Swapping side chains on a nanobody against a Triparma leucine-rich repeat protein

An exposed phenylalanine stood out among the loops of the target, a leucine-rich repeat domain-containing protein from Triparma. It shared the site with a methionine, a tyrosine and several charged residues. All structures and binding outcomes here came from computational prediction, and none was measured.

Target sequence: MRQVTKVVFLLNITKFGDCACMYAVNLVVVDIPEGITIIGGASFAGCSSLKEIKFPKSLTSIGSNSFDFCSSLEKVDLLHTNVRVLDGRAFRECTSLREMKVPDSLQEFGTDVFYNCSKLVPSDIDKKDNEAVVAYLRSIQ

Starting nanobody: QLQLVESGGGLVQAGGSMRLSCAASRNIIFIPVGWHRQAPGKQRELVAKILGDLTSYADSVKGRFTISRDNTKNTVYLQMNSLKVEDTAVYYCAAEDYRDRREYWGQGTQVTVSS

The predicted pose of the binder on its target:
């Protein structure tokens, strides 16, 4: 009953709202519903237990600070999405993030997208240089 | 609106300790708060940041500085130990309010480390 109601509203909603799951410290697994095109700013900021997230093919942008301080997030797979934009600080302080797959469509970055993602790239790649980080990630995927 | 007031700066000998305080005008539990510093002729740099119980530090201060907070006083602290002359700077408290997408800055407090 509850899940049928959510499916109906998902057909009418294309944005996962700003701050919607901010500080959901017990949230471990998230499956973003198909049809969502935008993950809003700070929507999962401070989700410090979040380990697994699945993204819909319809996704085109990830808002600023969306996964800020998601310190347990280990893997992000955007390969089969239409993401064009990773906005500022989207994965800042994802200190456990060690694997990220990016789609060919990705072309726009805000500032400091990968700041302090200490496990994501080798130490000789500047994590403040978003294009260098993404070029590396594409080279190994 | 959010107001931030720093205190605790001053002159200290190398090897010494100092604690900075950043008092906020309202509850900051769910607001990232950071300490930044700017030495003469250099760009401002993030020193430490806290969100809830989560902390992060610049490599240059790891093991010497500790950021913490007291939610009952809406206050964030920076405990600075084993101070070096290179830590001389104006230290700024800054907060990022996700809901209004604004940054709020204090006026800064001078820390001078003498040899």

Numbering runs sequentially along each chain, without an antibody scheme. At the start, the binder's CDR2 residues K49, L51 and L54 surrounded that phenylalanine, target F69. Binder F30 in CDR1 lay against target Y23, while CDR3 supplied E96, Y98 and R101. Each candidate was made from the best design so far, called the working design, and compared with it.

Following L51D/L54V, the target was predicted to be bound far worse than by the starting nanobody. Both CDR2 leucines had rested on target F69, with L54 also reaching target S48. The candidate could not be placed reliably, so its contacts were unknown. A charge and a shorter side chain probably suited the aromatic ring poorly, but their effects could not be separated.

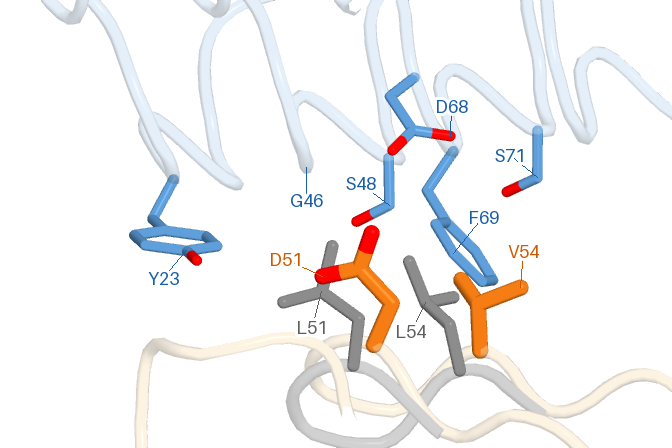
L51D/L54V laid onto the earlier pose near target Y23, S48 and F69, with old side chains gray, new ones orange and target residues blue. These views use one predicted model apiece and draw its polar contacts as dashes; the text follows the consensus of the predictions, so the two can differ.

Modeling suggested that, upon Y98F/R101Y, the binder lost affinity for the target. In CDR3, Y98 had nestled among target M22, A42, A45, N65 and D68, hydrogen bonding to the aspartate, and R101 had formed a salt bridge with target D18. The swaps removed both the hydroxyl and the positive charge, and no dependable pose emerged to show which mattered.

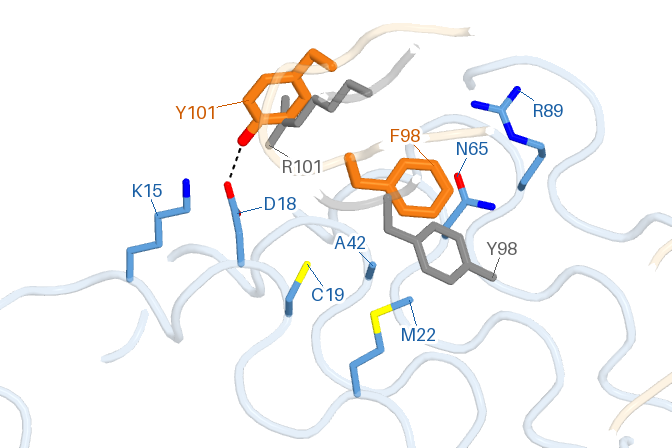
Y98F/R101Y with target D18, M22, A42 and N65.

Due to L51F, the predicted interaction was reinforced. The leucine in CDR2 had touched only target F69, whereas the phenylalanine also reached target M22, Y23, A45 and G46, and binder L54 gained contact with Y23. The broader ring seemed to span a largely nonpolar patch that leucine had left partly uncovered. This candidate became the working design.

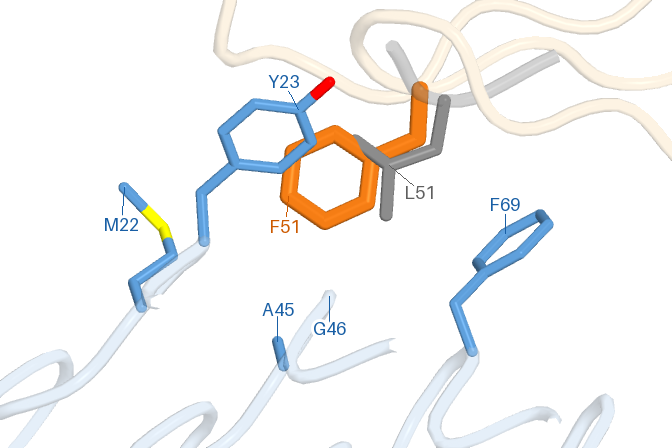
L51F with target M22, Y23, A45, G46 and F69.

With F30S in the binder, the complex was expected to form less readily. The CDR1 phenylalanine had leaned on target Y23, while the serine only grazed target M22. Losing the contact between two aromatic rings may have been the cost in this design, and F30 stayed.

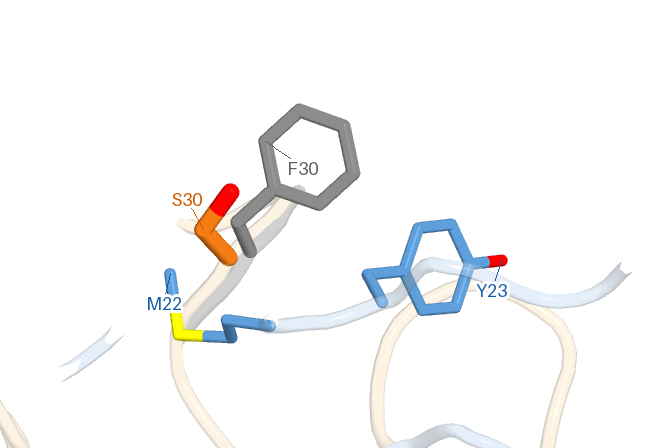
F30S with target M22 and Y23.

Against the working design, S56A was predicted to leave the nanobody a far poorer binder. The serine in CDR2 had made a hydrogen bond to target E93. Alanine touched target F69 instead, and binder framework residue L46 lost its contact with target Y115. A little extra nonpolar contact apparently could not replace a hydroxyl paired with a carboxylate.

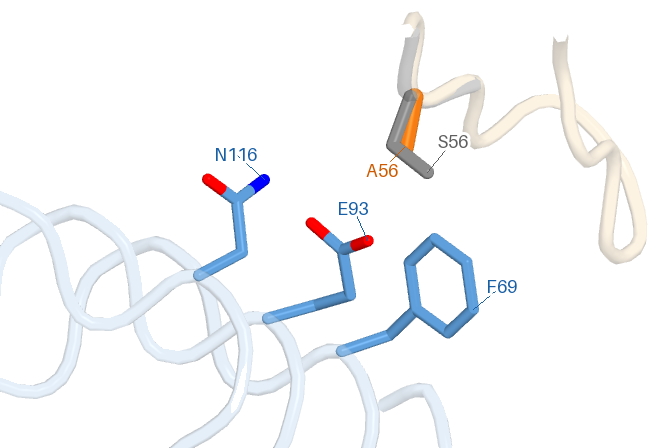
S56A with target F69, E93 and N116.

Following L54I, the target was bound less well in the prediction. The CDR2 leucine had covered target Y23, G46, S48 and F69, and isoleucine kept all but Y23. Binder F51 also lost target M22, although binder P32 came against F69. The two side chains are isomers, so the likely issue was shape, since isoleucine branches closer to the backbone.

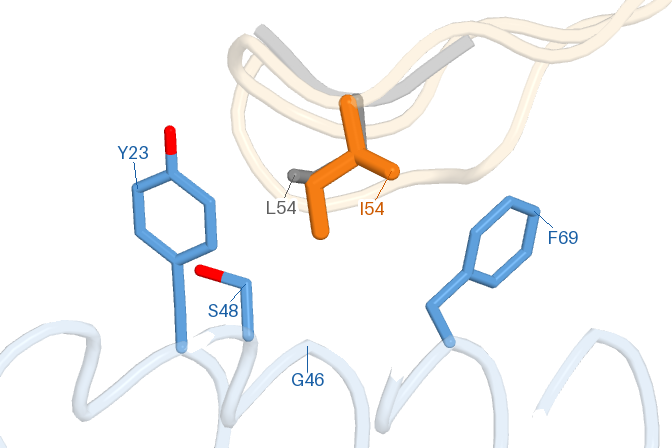
L54I with target Y23, G46, S48 and F69.

Modeling suggested that P32V gained the binder some affinity. The proline in CDR1 had made no lasting contact, whereas valine settled against target F69. Binder K49 also gained packing and a salt bridge with target E93. The benefit may have come from fuller coverage of the ring, from a small rearrangement once the rigid proline was gone, or from both. P32V joined L51F in the working design.

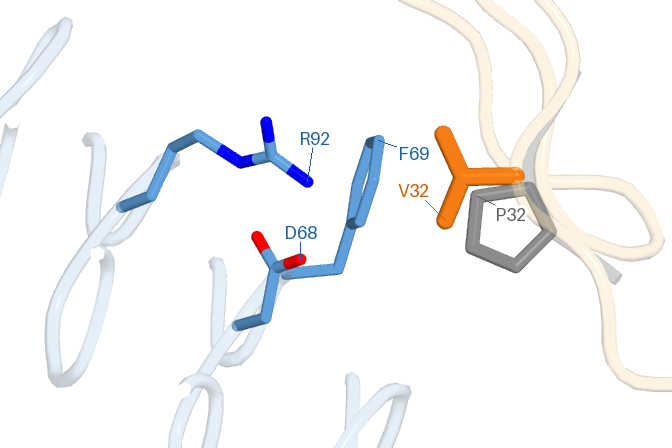
P32V with target D68, F69 and R92.

With F30G, the computed interaction was essentially undisturbed. By now binder F30 rested on target M22, which glycine scarcely reached. The ring had been on target Y23 when serine replaced it, so the changed setting might account for the different outcomes, though the contacts did not settle this. The swap was not carried forward.

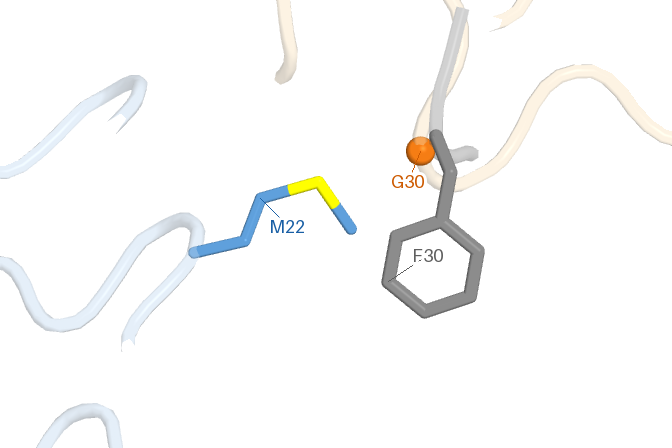
F30G with target M22.

When the binder underwent F30Q/Y98H, its complex was predicted to form far less readily. Glutamine in CDR1 preserved the contact with target M22. Histidine in CDR3 kept target M22, A42 and N65 but lost A45 and D68, including the hydrogen bond, and binder F51 and L54 both came away from target Y23. Since position 30 had just tolerated glycine, Y98H was the likelier cause, but it was not tested alone.

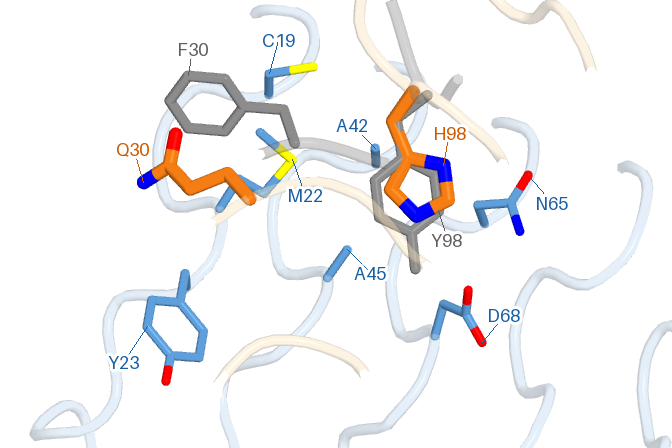
F30Q/Y98H with target M22, Y23, A42, A45, N65 and D68.

Compared with the working design, L54K made a much poorer binder in the model. Lysine at this CDR2 position still lay along target S48 and F69 but no longer met Y23 or G46. Binder F51 lost target M22, and binder D53 lost a backbone hydrogen bond to target Y23. Together with the isoleucine result, this suggested that the spot favored both the shape and the nonpolar tip of leucine.

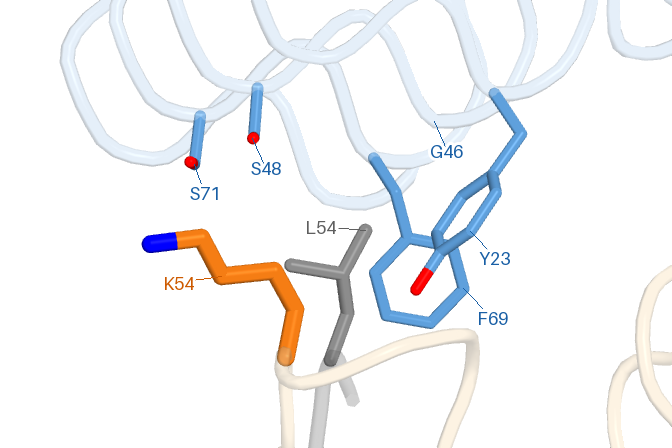
L54K with target Y23, G46, S48 and F69.

Following E96M, the target was expected to be held far more weakly. The glutamate in CDR3 had formed salt bridges with target R89 and R92. Methionine is of roughly similar size but offers arginines no countercharge, which plausibly explained the drop. The candidate's position on the target was too uncertain to read new contacts from it.

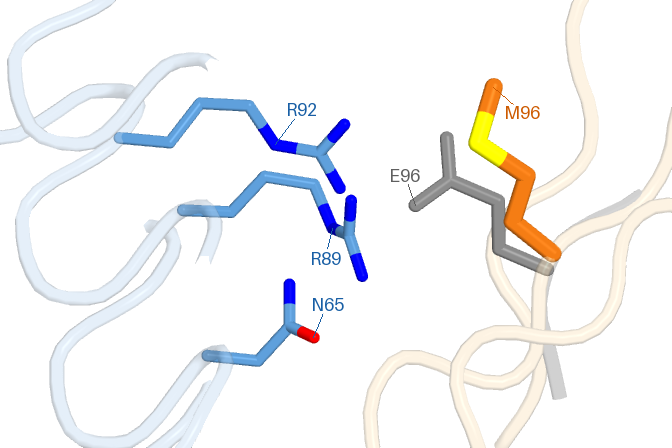
E96M laid onto the earlier pose, with target N65, R89 and R92.

Modeling indicated that, upon G52Q/R99F, the binder gained affinity. In CDR2, glutamine lay against target Y23, which glycine had only brushed, and binder D53 exchanged its backbone hydrogen bond to Y23 for a side-chain one. In CDR3, phenylalanine covered target C19 and M22, where arginine had hardly reached C19. Both swaps seemed to fill loosely occupied space, so neither could take the credit alone. Both entered the working design.

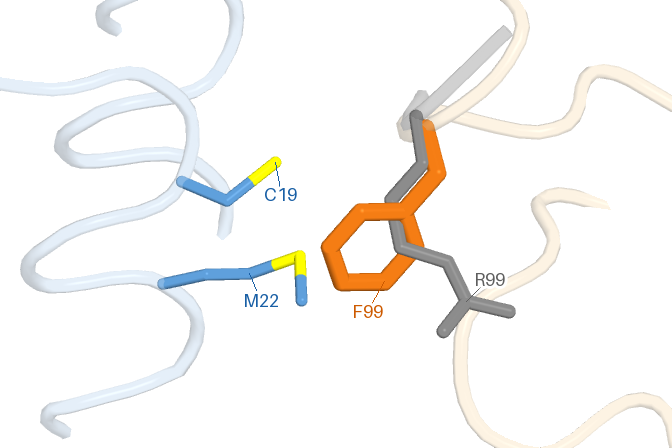
R99F with target C19 and M22.

After R101G, the modelled interaction was about as strong as before. The CDR3 arginine's salt bridge with target D18 disappeared, and glycine made no stable contact in its place. That ion pair may have contributed little overall, as often happens when water can satisfy both charges. The working design kept R101.

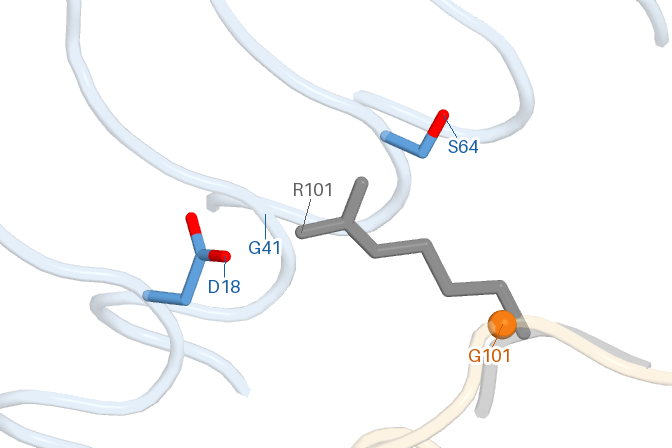
R101G with target D18, G41 and S64.

When S56A was tried on the updated working design, the complex was predicted to form far less readily. The CDR2 serine now hydrogen bonded to both target E93 and N116, and the alanine candidate had no trustworthy pose. A large loss in two different backgrounds pointed to the hydroxyl as an important anchor.

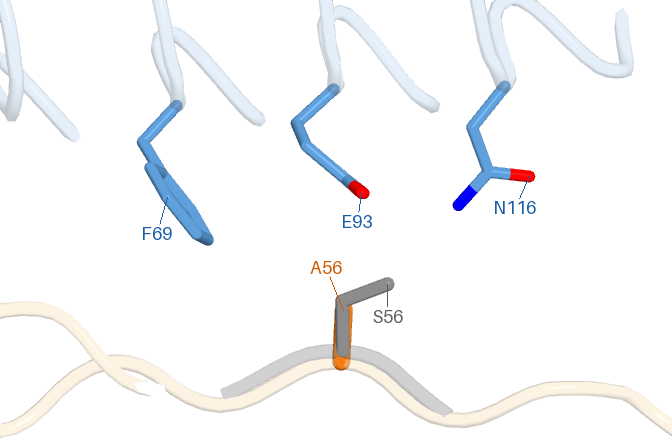
S56A laid onto the earlier pose, with target F69, E93 and N116.

Against the working design, V32D was predicted to give a far poorer binder. Aspartate in CDR1 gained a salt bridge with target R92, but it gave up valine's contact with target F69 and sat near the negative charge of target D68. Binder K49 lost its hold on target E93, and binder S56 lost its bond to target N116. The new ion pair apparently could not offset the repulsion and the disturbed neighbors.

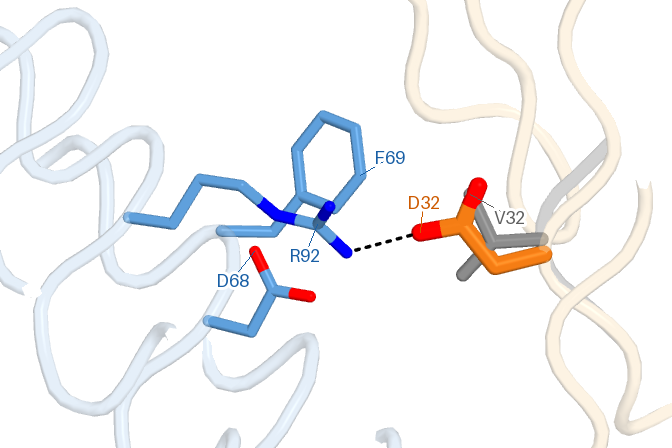
V32D with target D68, F69 and R92.

Following F30G, this time with Q52 and F99 in the binder, the target was predicted to be bound about as well as before. The CDR1 contact with target M22 again faded, while binder R101 picked up a hydrogen bond to target S64 and a salt bridge with target D87. Those gains may have compensated, although the same swap had been neutral without them. F30 was retained.

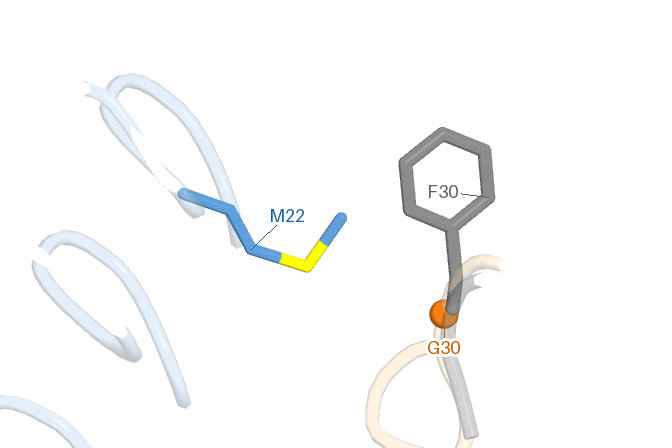
F30G beside target M22.

Modeling suggested that E96M, repeated in this background, cost the binder much of its affinity. The CDR3 glutamate had paired with target R92 while lying close to the like-charged target D68. Methionine would have relieved that repulsion, yet it again yielded no reliable pose. The attraction to arginine probably outweighed the unfavorable neighbor.

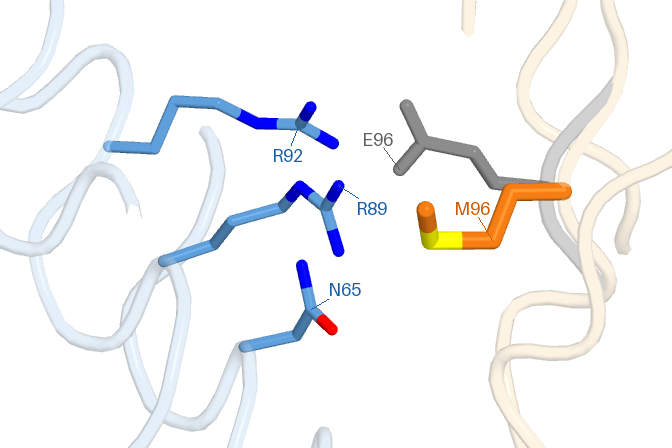
E96M superposed on the earlier pose, with target N65, R89 and R92.

Due to Y98F alone, the predicted interaction was undermined. The CDR3 ring still sat among target M22, A42, A45 and N65, but its packing and hydrogen bond with target D68 were gone. Because the two side chains differ only by a hydroxyl, this was good evidence that the bond to D68 contributed. Y98 stayed.

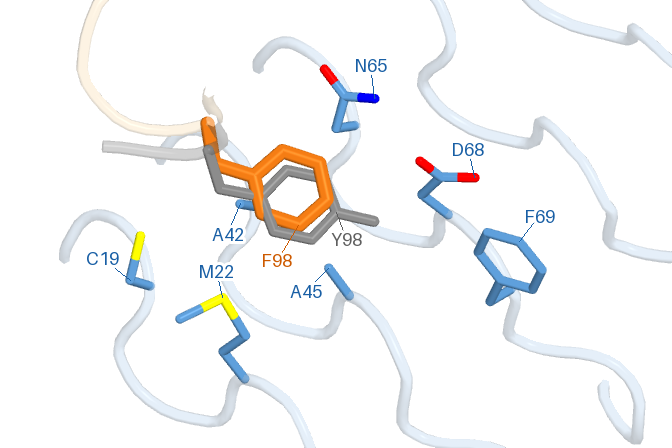
Y98F with target M22, A42, A45, N65 and D68.

The best design overall carried P32V/L51F/G52Q/R99F. It was predicted to bind far better than the starting nanobody, and its interface was modelled with confidence.

Final sequence: QLQLVESGGGLVQAGGSMRLSCAASRNIIFIVVGWHRQAPGKQRELVAKIFQDLTSYADSVKGRFTISRDNTKNTVYLQMNSLKVEDTAVYYCAAEDYFDRREYWGQGTQVTVSS

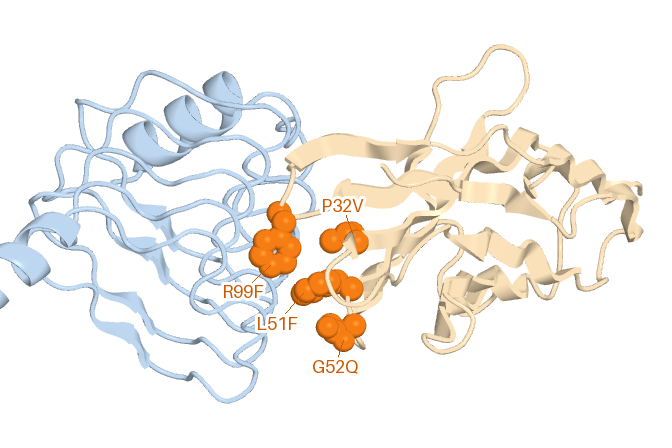
The whole final complex, with the target pale blue, the binder pale orange and the side chains of P32V/L51F/G52Q/R99F as orange spheres.

Taken together, the predictions favored a binder that covered target F69 and the neighboring M22 and Y23 with well-fitted nonpolar side chains: valine at binder position 32, phenylalanine at 51 and leucine at 54. Binder Q52 and F99, favored as a pair, extended that coverage over target Y23, C19 and M22. The predictions also favored three polar anchors on the binder: a serine hydroxyl at 56 for target E93 and N116, a glutamate at 96 for target R92, and a tyrosine at 98 with its hydroxyl reaching target D68.

Binder positions 30 and 101 were more forgiving, each accepting glycine in later designs, though serine at 30 had been unfavorable earlier. What the predictions argued against was placing a charge at the binder's nonpolar positions around target F69, changing the shape of binder L54, or stripping the polar group from any of the three anchors, even by a swap that looked conservative.